The target is a DUF448 domain-containing protein from Actinomycetota, or possibly one domain of it: MAALVIRTCIGCRKRACAAQLVRVATVTRGGAMFAVPDVARRLPGRGAWLHSDLSCLALAERRRVFGRALGCIGPIDIGPIQEHYATQHVVTQHG

The starting binder is a nanobody, numbered sequentially along its chain: QVQLQESGGGLVQAGGSLRLSCAASGSIADVLMATWYRQAPGKQREWVATMIKSGGTKYASSVEGRFTLSRDNAKNTVYLQMNSLKPEDTAVYYCNLFTLRGSYWGQGTQVTVSS

Co-folded model of the target and the binder:
């Protein structure tokens, strides 16, 4: 068994096994930056990690941490992450 | 696998309009972002417009106000309405669909705008 990978959720700031977190990455289209879910864990660049919990998404949004966590200067569109959480029927699952 | 077919290109006079279609072989309900790019001969590929799943859109400054993205989930198709066309819009236009499982490209459709 490979060693467990532990990451910090950017919403609630608690540590969790990466397997239980959503990796968030950036994609650029025409100079606009988008935060997208990286389900296959294959997108390049600095990632951020977030529980599958709507409360963790809300914390990350309110604190405006996506730009800093992803290493982006300037505005970042989090629409793709918001849609991912809305369509996945996410449940609170961190502690 | 999703397969994409662009269509709707052709020859048009400056000031004219075209509607490009990007038809997918499967459902586009799970597409996170749909993007059009274009490439003129001898130039690098240029971003044109992006639509996110919720319907929000962004446009390159060179096309804003003239081009409009839309989609029809029932037809599994994304559209690019191009109005007030200029010779500098001449290019091959490519559709890209970004999904949870990967990124898919069509083969492109030629748009030629004569003065």
């Amino acid at each position: 068994m490979a060693a467990l990978v532990i990451r910090t959720c950017i919403g609630c700031r608690k540590r969790a096994c990466a397997a239980q977190l959503v990796r968030v990455a950036t994609v650029t289209r025409g100079g606009a930056m988008f935060a997208v879910p990286d389900v296959a864990r294959r997108l390049p660049g600095r990632g951020a990690w977030l529980h599958s919990d709507l409360s963790c998404l809300a914390l990350a949004e309110r604190r405006r941490v996506f730009g800093r966590a992803l290493g982006c200067i300037g505005p970042i569109d989090i629409g793709p992450i918001q849609e991912h959480y809305a369509t996945q029927h996410v449940v609170t699952q961190h502690g | 696998q999703v397969q994409l077919q662009e269509s709707g290109g052709g020859l048009v006079q400056a000031g004219g309009s075209l509607r490009l279609s990007c038809a997918a072989s499967g459902s586009i309900a799970d597409v996170l972002m749909a993007t059009w790019y274009r490439q003129a001969p001898g130039k690098q590929r240029e971003w044109v417009a992006t639509m996110i799943k919720s319907g929000g859109t962004k446009y390159a400054s060179s096309v804003e106000g003239r081009f409009t993205l839309s989609r029809d989930n029932a037809k599994n198709t994304v559209y690019l309405q191009m109005n007030s066309l200029k010779p500098e819009d001449t290019a091959v236009y490519y559709c890209n669909l970004f999904t949870l499982r990967g990124s898919y490209w069509g083969q492109g459709t030629q748009v030629t705008v004569s003065s």

The target's site combines strands carrying Val27, Arg29, Phe34, Val36 and Pro37, a loop carrying Val39, and a helical stretch from Gly79 to Gln88. The nanobody meets it with all three CDR loops and some framework. All structures and outcomes here are computed, and no experiment backs them.

Is changing the binder's Thr50 to Pro, Asn96 to Lys and Leu100 to Ile expected to increase affinity?

No, a decrease is expected, and no reliable pose emerges. Thr50 and, faintly, Asn96 touch the target's Arg29, while Leu100 meets its Pro37 and His84. Lysine could repel Arg29 and proline could distort CDR2, but the effects cannot be separated.

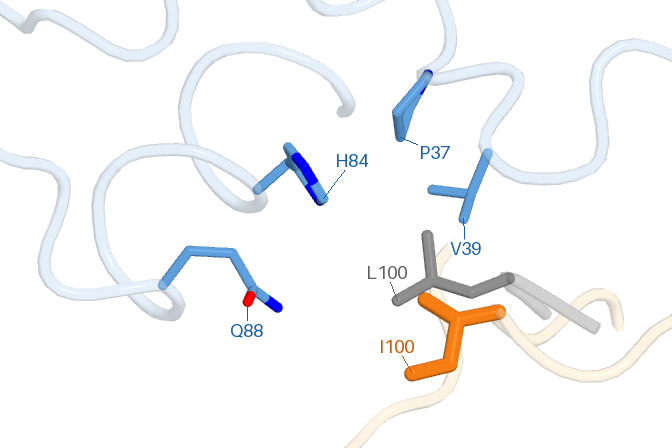
Leu100 to Ile is overlaid on the earlier pose near Pro37 and His84, with the old side chain gray, the new one orange and target residues blue. Here and below, any dashes link polar atoms that lie close in one sampled model; the text goes by what most predictions agree on, which may be fewer bonds.

How does Met33 to Asp compare with the starting design?

It probably underperforms, with no dependable placement. In CDR1, Met33 lies against the target's Val27, Arg29, Phe34 and Pro80. A short, charged side chain likely suits this mostly greasy patch poorly, despite the nearby arginine.

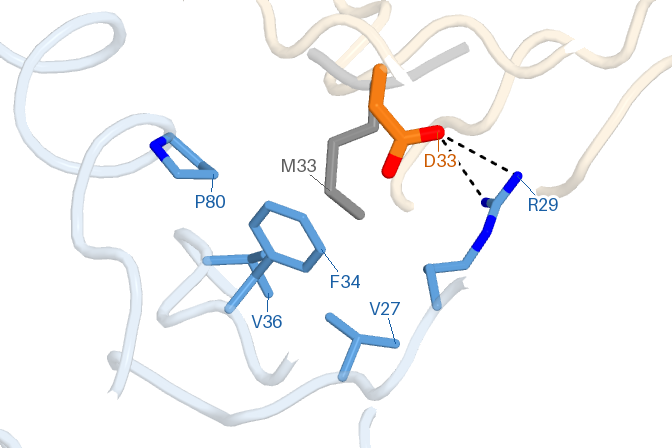
Met33 to Asp is shown with the target's Val27, Arg29, Phe34 and Pro80.

Do Thr35 to His, Ile52 to Leu and Asn96 to Thr strengthen, weaken or preserve binding?

They weaken it, by this estimate, and the pose becomes uncertain. Thr35 hydrogen bonds to the target's Arg29, and Ile52 fits against its Phe34, Gly79 and Pro80. Histidine may crowd the arginine, though any of the changes could be responsible.

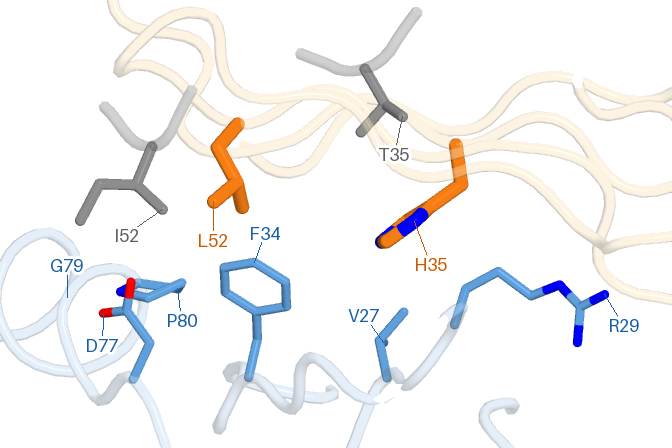
Ile52 to Leu and Thr35 to His appear with the target's Arg29, Phe34 and Pro80.

Should Leu100 to Ala raise affinity?

Yes, a large increase is expected. This CDR3 position gives up the target's His84, keeps Pro37 and gains a backbone-to-backbone hydrogen bond with Val39, which the binder's Arg101 now also touches. The smaller side chain seems to let the two backbones approach. This candidate becomes the best design so far.

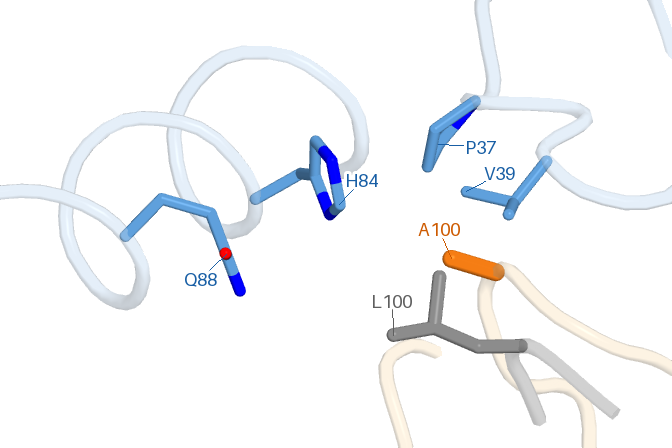
Leu100 to Ala is shown with the target's Pro37, Val39 and His84.

How does a candidate with Met33 to Gln, Lys58 to Phe and Ala100 to Phe compare with the best design so far?

It probably falls far short, and cannot be placed with confidence. Glutamine brings polarity to Met33's patch, one ring replaces a flexible lysine lying on the target's Ala32 and Phe34, and another adds bulk beside the Val39 bond. Each is a plausible cause.

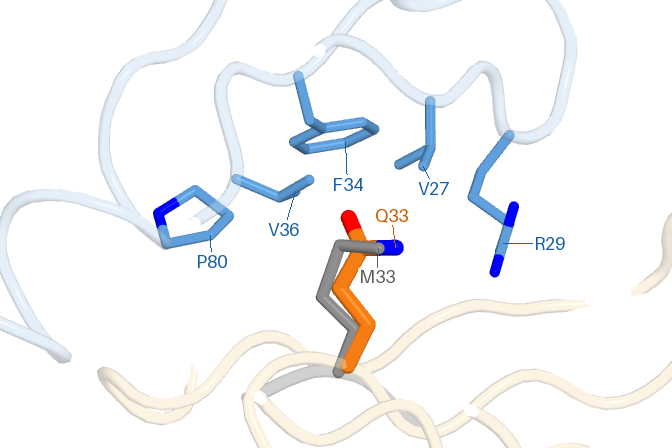
Met33 to Gln is overlaid on the earlier pose among the target's Val27, Phe34 and Pro80.

Does Lys58 to Trp strengthen, weaken or preserve binding?

It weakens it greatly, by this estimate, leaving no trustworthy pose. Tryptophan may be too broad for lysine's place along the target's Ala32 and Phe34, and it removes a positive charge near Asp77.

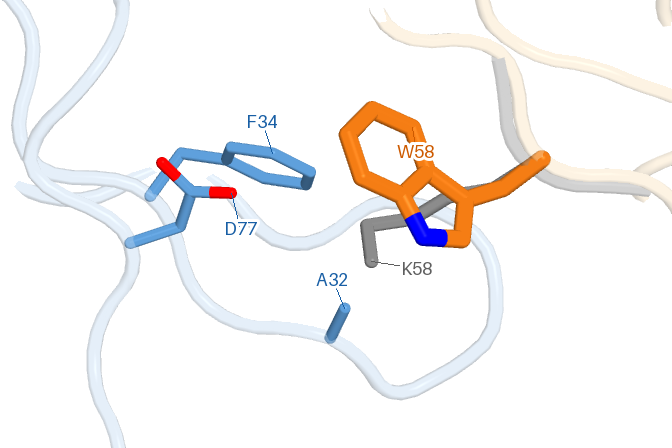
Lys58 to Trp is overlaid on the earlier pose beside the target's Ala32, Phe34 and Asp77.

Is Phe98 to Tyr expected to improve affinity?

Yes, a gain is expected. The CDR3 ring keeps the target's Val36, trades Val27 for Leu43 and hydrogen bonds to the backbone of Pro37. The added hydroxyl apparently anchors the ring while retaining its nonpolar contact. Tyr98 is carried forward.

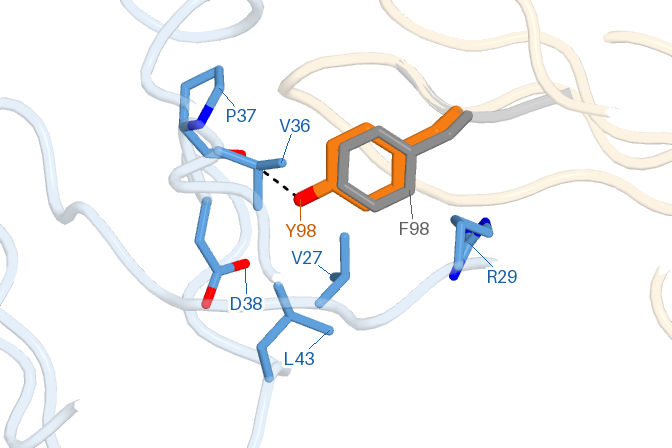
Phe98 to Tyr is shown with the target's Val36, Pro37 and Leu43.

How do Leu32 to Ile, Ile52 to Val and Tyr98 to Ser fare against the best design so far?

They probably do much worse, with no reliable pose. Leu32 spans the target's Pro37, Glu83 and His84, Ile52 touches Phe34, and Tyr98 covers Val36 and Leu43. Losing the ring is a likely cost, but is not tested alone.

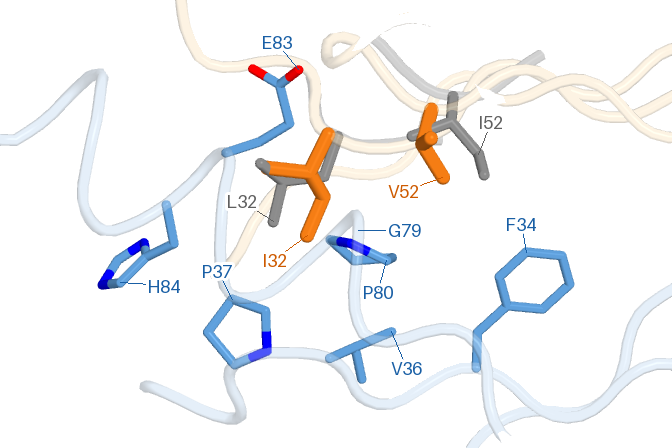
Leu32 to Ile and Ile52 to Val appear with the target's Phe34, Pro37, Glu83 and His84.

Would Lys58 to Arg, Tyr98 to Leu and Ala100 to Thr strengthen, weaken or preserve binding?

They weaken it sharply, by this estimate. Arg58 gains a salt bridge to the target's Asp77, but Leu98 and Thr100 lose the hydrogen bonds to the backbones of Pro37 and Val39. The binder's Leu32 also leaves Glu83 and His84. Together these losses seem to outweigh the new charge pair.

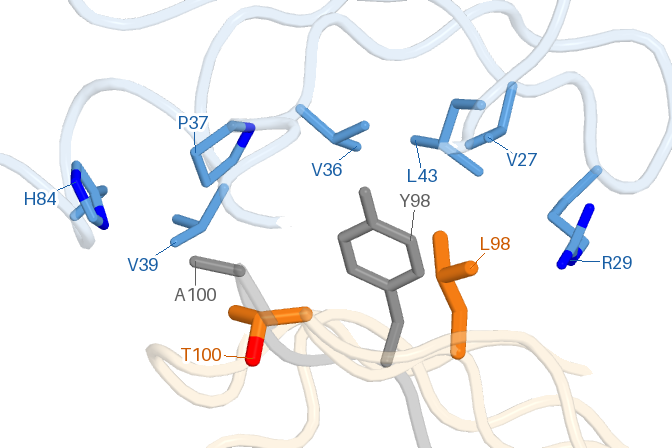
Tyr98 to Leu and Ala100 to Thr appear with the target's Val36, Pro37 and Val39.

Is Ala100 to Leu expected to increase affinity?

No, a steep decrease is expected, and the pose becomes unreliable. Alanine sits close against the target's Pro37 and Val39, so restoring leucine probably obstructs the backbone bond.

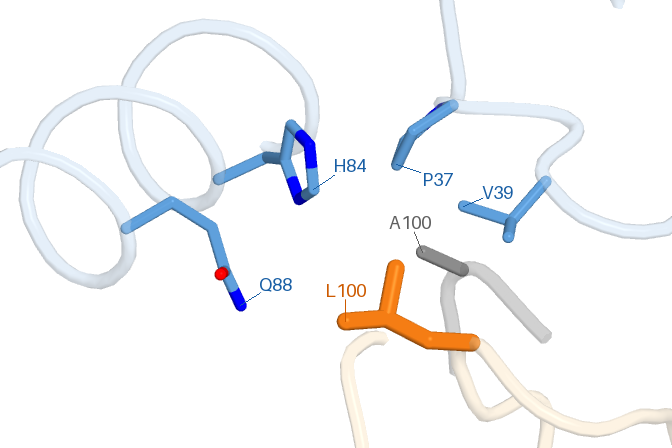
Ala100 to Leu is shown with the target's Pro37, Val39 and His84.

How does Asp30 to Ile measure up to the best design so far?

It probably matches it and is not kept. This CDR1 position goes from no steady contact to touching the target's Thr87. The binder's Lys53 gains a salt bridge to Glu83 while Ser54 loses that residue, so the shifts may cancel.

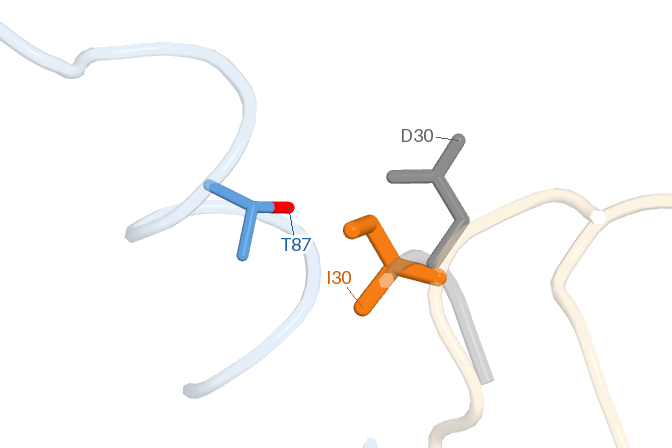
Asp30 to Ile is shown beside the target's Thr87.

Does Thr35 to Asn strengthen, weaken or preserve binding?

It weakens it severely, by this estimate, with no convincing placement. Threonine both rests against and hydrogen bonds to the target's Arg29. Asparagine can also form hydrogen bonds, so threonine's compact, branched shape may be what matters.

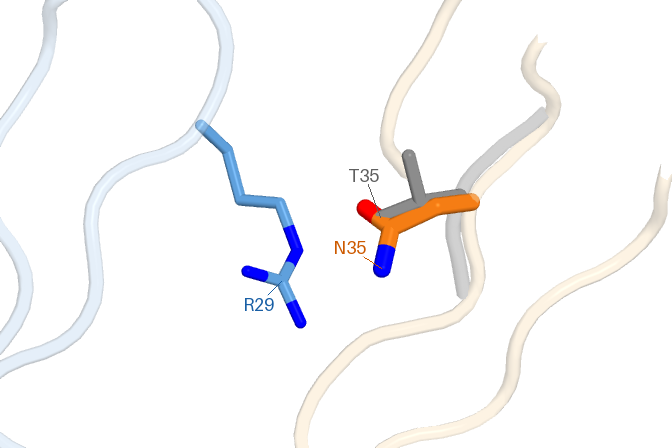
Thr35 to Asn is overlaid on the earlier pose beside the target's Arg29.

Should Ala100 to Arg increase affinity?

No, a large drop is expected. Arginine reaches the target's His84, Thr87 and Gln88 but abandons Pro37 and the Val39 bond. Contact with the helix appears a poor substitute for backbone pairing.

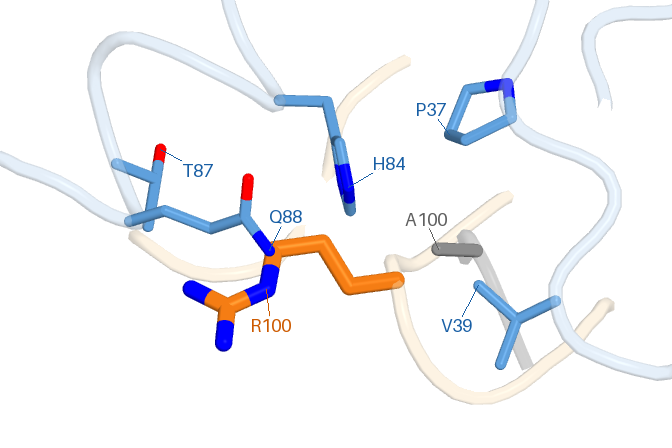
Ala100 to Arg is shown with the target's Val39, His84, Thr87 and Gln88.

How does combining Ser54 to Asn, Lys58 to Arg and Asn96 to Glu compare with the best design so far?

It probably outperforms it. Asn54 adds a hydrogen bond to the target's Glu83, Arg58 pairs with Asp77, and Glu96 turns a hydrogen bond with Arg29 into a salt bridge. Arg29 also swaps its hydrogen bond from the binder's Thr35 to Tyr37 and loses Met33. Better charge matching is a reasonable explanation, though no single change can take credit. All three are kept.

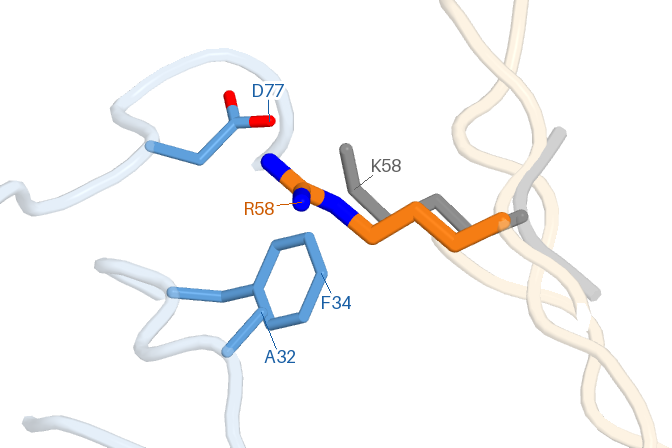
Lys58 to Arg is shown with the target's Ala32, Phe34 and Asp77.

Do Gly56 to Thr, Ala100 to Gly and Ser103 to Phe strengthen, weaken or preserve binding?

They strengthen it, by this estimate. Thr56 only grazes the target's Asp77, and Gly100 loses Pro37 but retains the Val39 bond. Phe103 lies against Val27 and Arg29, where serine merely brushed the arginine. That added coverage may help, even as the binder's Met33 leaves Val27 and Asn54 loses its hydrogen bond. The three go forward together.

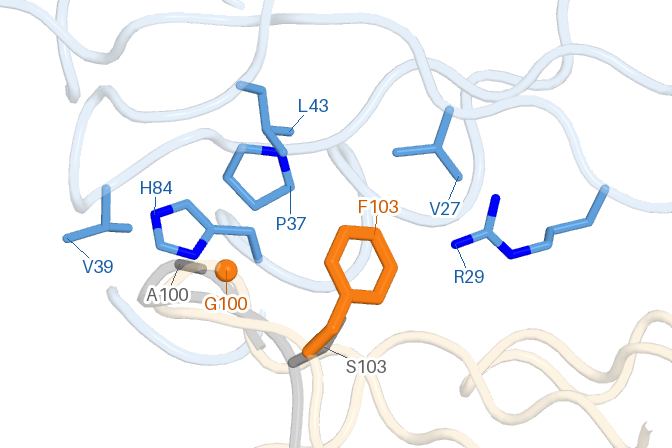
Ala100 to Gly and Ser103 to Phe appear with the target's Val27, Arg29 and Val39.

Is Met33 to Tyr expected to raise affinity?

No, a major decrease is expected, without a credible pose. Methionine nestles against the target's Phe34 and Pro80, where a rigid ring with a polar tip probably fits badly.

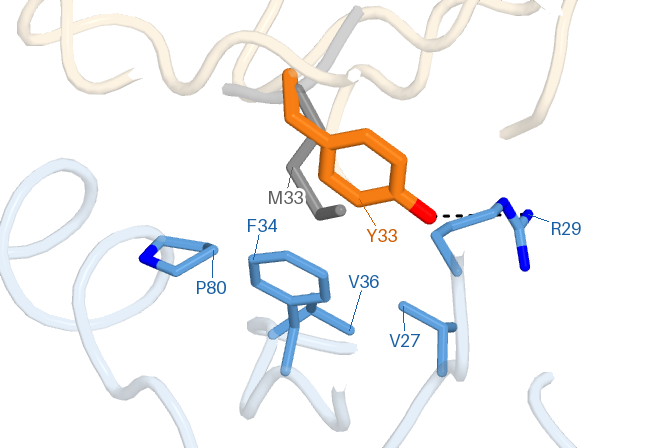
Met33 to Tyr is shown with the target's Phe34 and Pro80.

How do the binder's Ala29 to Arg, Lys53 to Arg and Gly100 to Ala compare with the best design so far?

They probably match it and are not adopted. Position 29 makes no steady contact either way, and Arg53 gains a salt bridge to the target's Glu83 but loses a hydrogen bond to Thr87. Ala100 keeps the Val39 bond and adds contact with Pro37 and Val39, while the binder's Arg101 loses Val39.

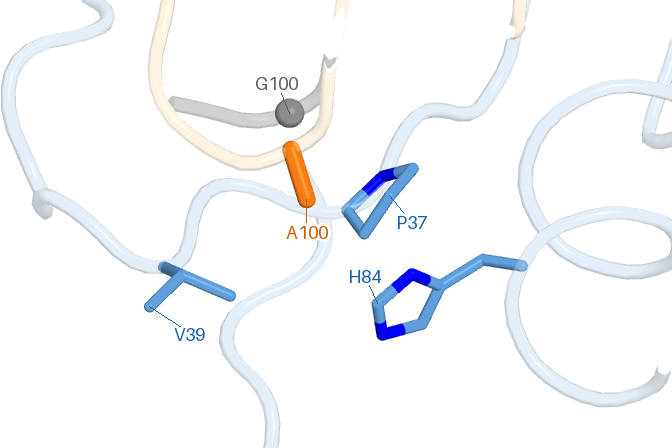
Gly100 to Ala is shown with the target's Pro37 and Val39.

Does Lys53 to Arg alone strengthen, weaken or preserve binding?

It preserves it, by this estimate, and lysine stays. Exchanging the hydrogen bond with the target's Thr87 for a salt bridge with Glu83 looks like an even trade.

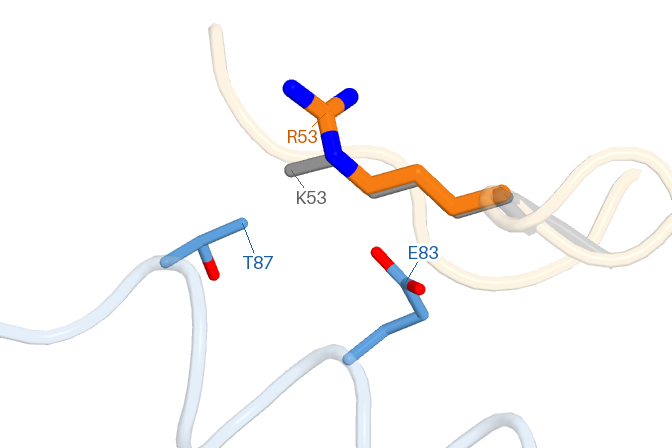
Lys53 to Arg is shown with the target's Glu83 and Thr87.

The best design overall carries Ser54 to Asn, Gly56 to Thr, Lys58 to Arg, Asn96 to Glu, Phe98 to Tyr, Leu100 to Gly and Ser103 to Phe. Its modelled interface is confident, and it is predicted to bind far better than the start: QVQLQESGGGLVQAGGSLRLSCAASGSIADVLMATWYRQAPGKQREWVATMIKNGTTRYASSVEGRFTLSRDNAKNTVYLQMNSLKPEDTAVYYCELYTGRGFYWGQGTQVTVSS

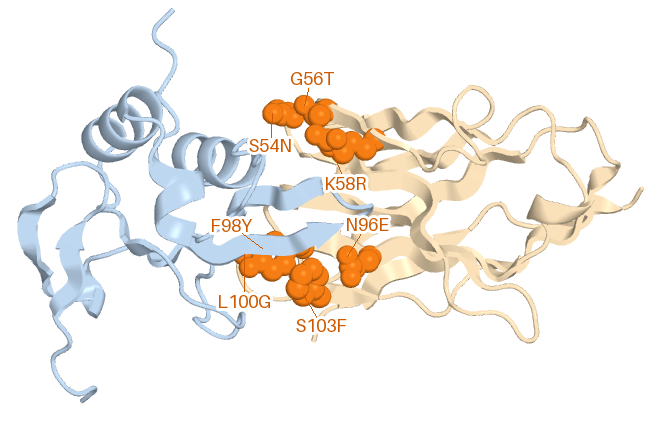
The final complex shows the target in pale blue, the binder in pale orange and side chains that differ from the start as orange spheres.

For this target, the predictions favor a CDR3 that engages the backbone: alanine or glycine at binder position 100 to pair with Val39, and tyrosine at 98 to cover Val36 and bond to Pro37. They favor flexible, nonpolar methionine at 33 against Phe34 and Pro80, and compact threonine at 35 beside Arg29.

With support only from combined changes, they also favor glutamate at 96 and phenylalanine at 103 around the target's Arg29, and asparagine at 54 by Glu83. Arginine at 58 belongs to this group, though its salt bridge to Asp77 is absent from the final model. Lysine and arginine serve equally at 53.

They disfavor bulk at binder position 100, tryptophan at 58, asparagine at 35, and aspartate or tyrosine at 33. A new contact or salt bridge does not guarantee a predicted gain, especially when the hydrogen bonds to the target's backbone are lost.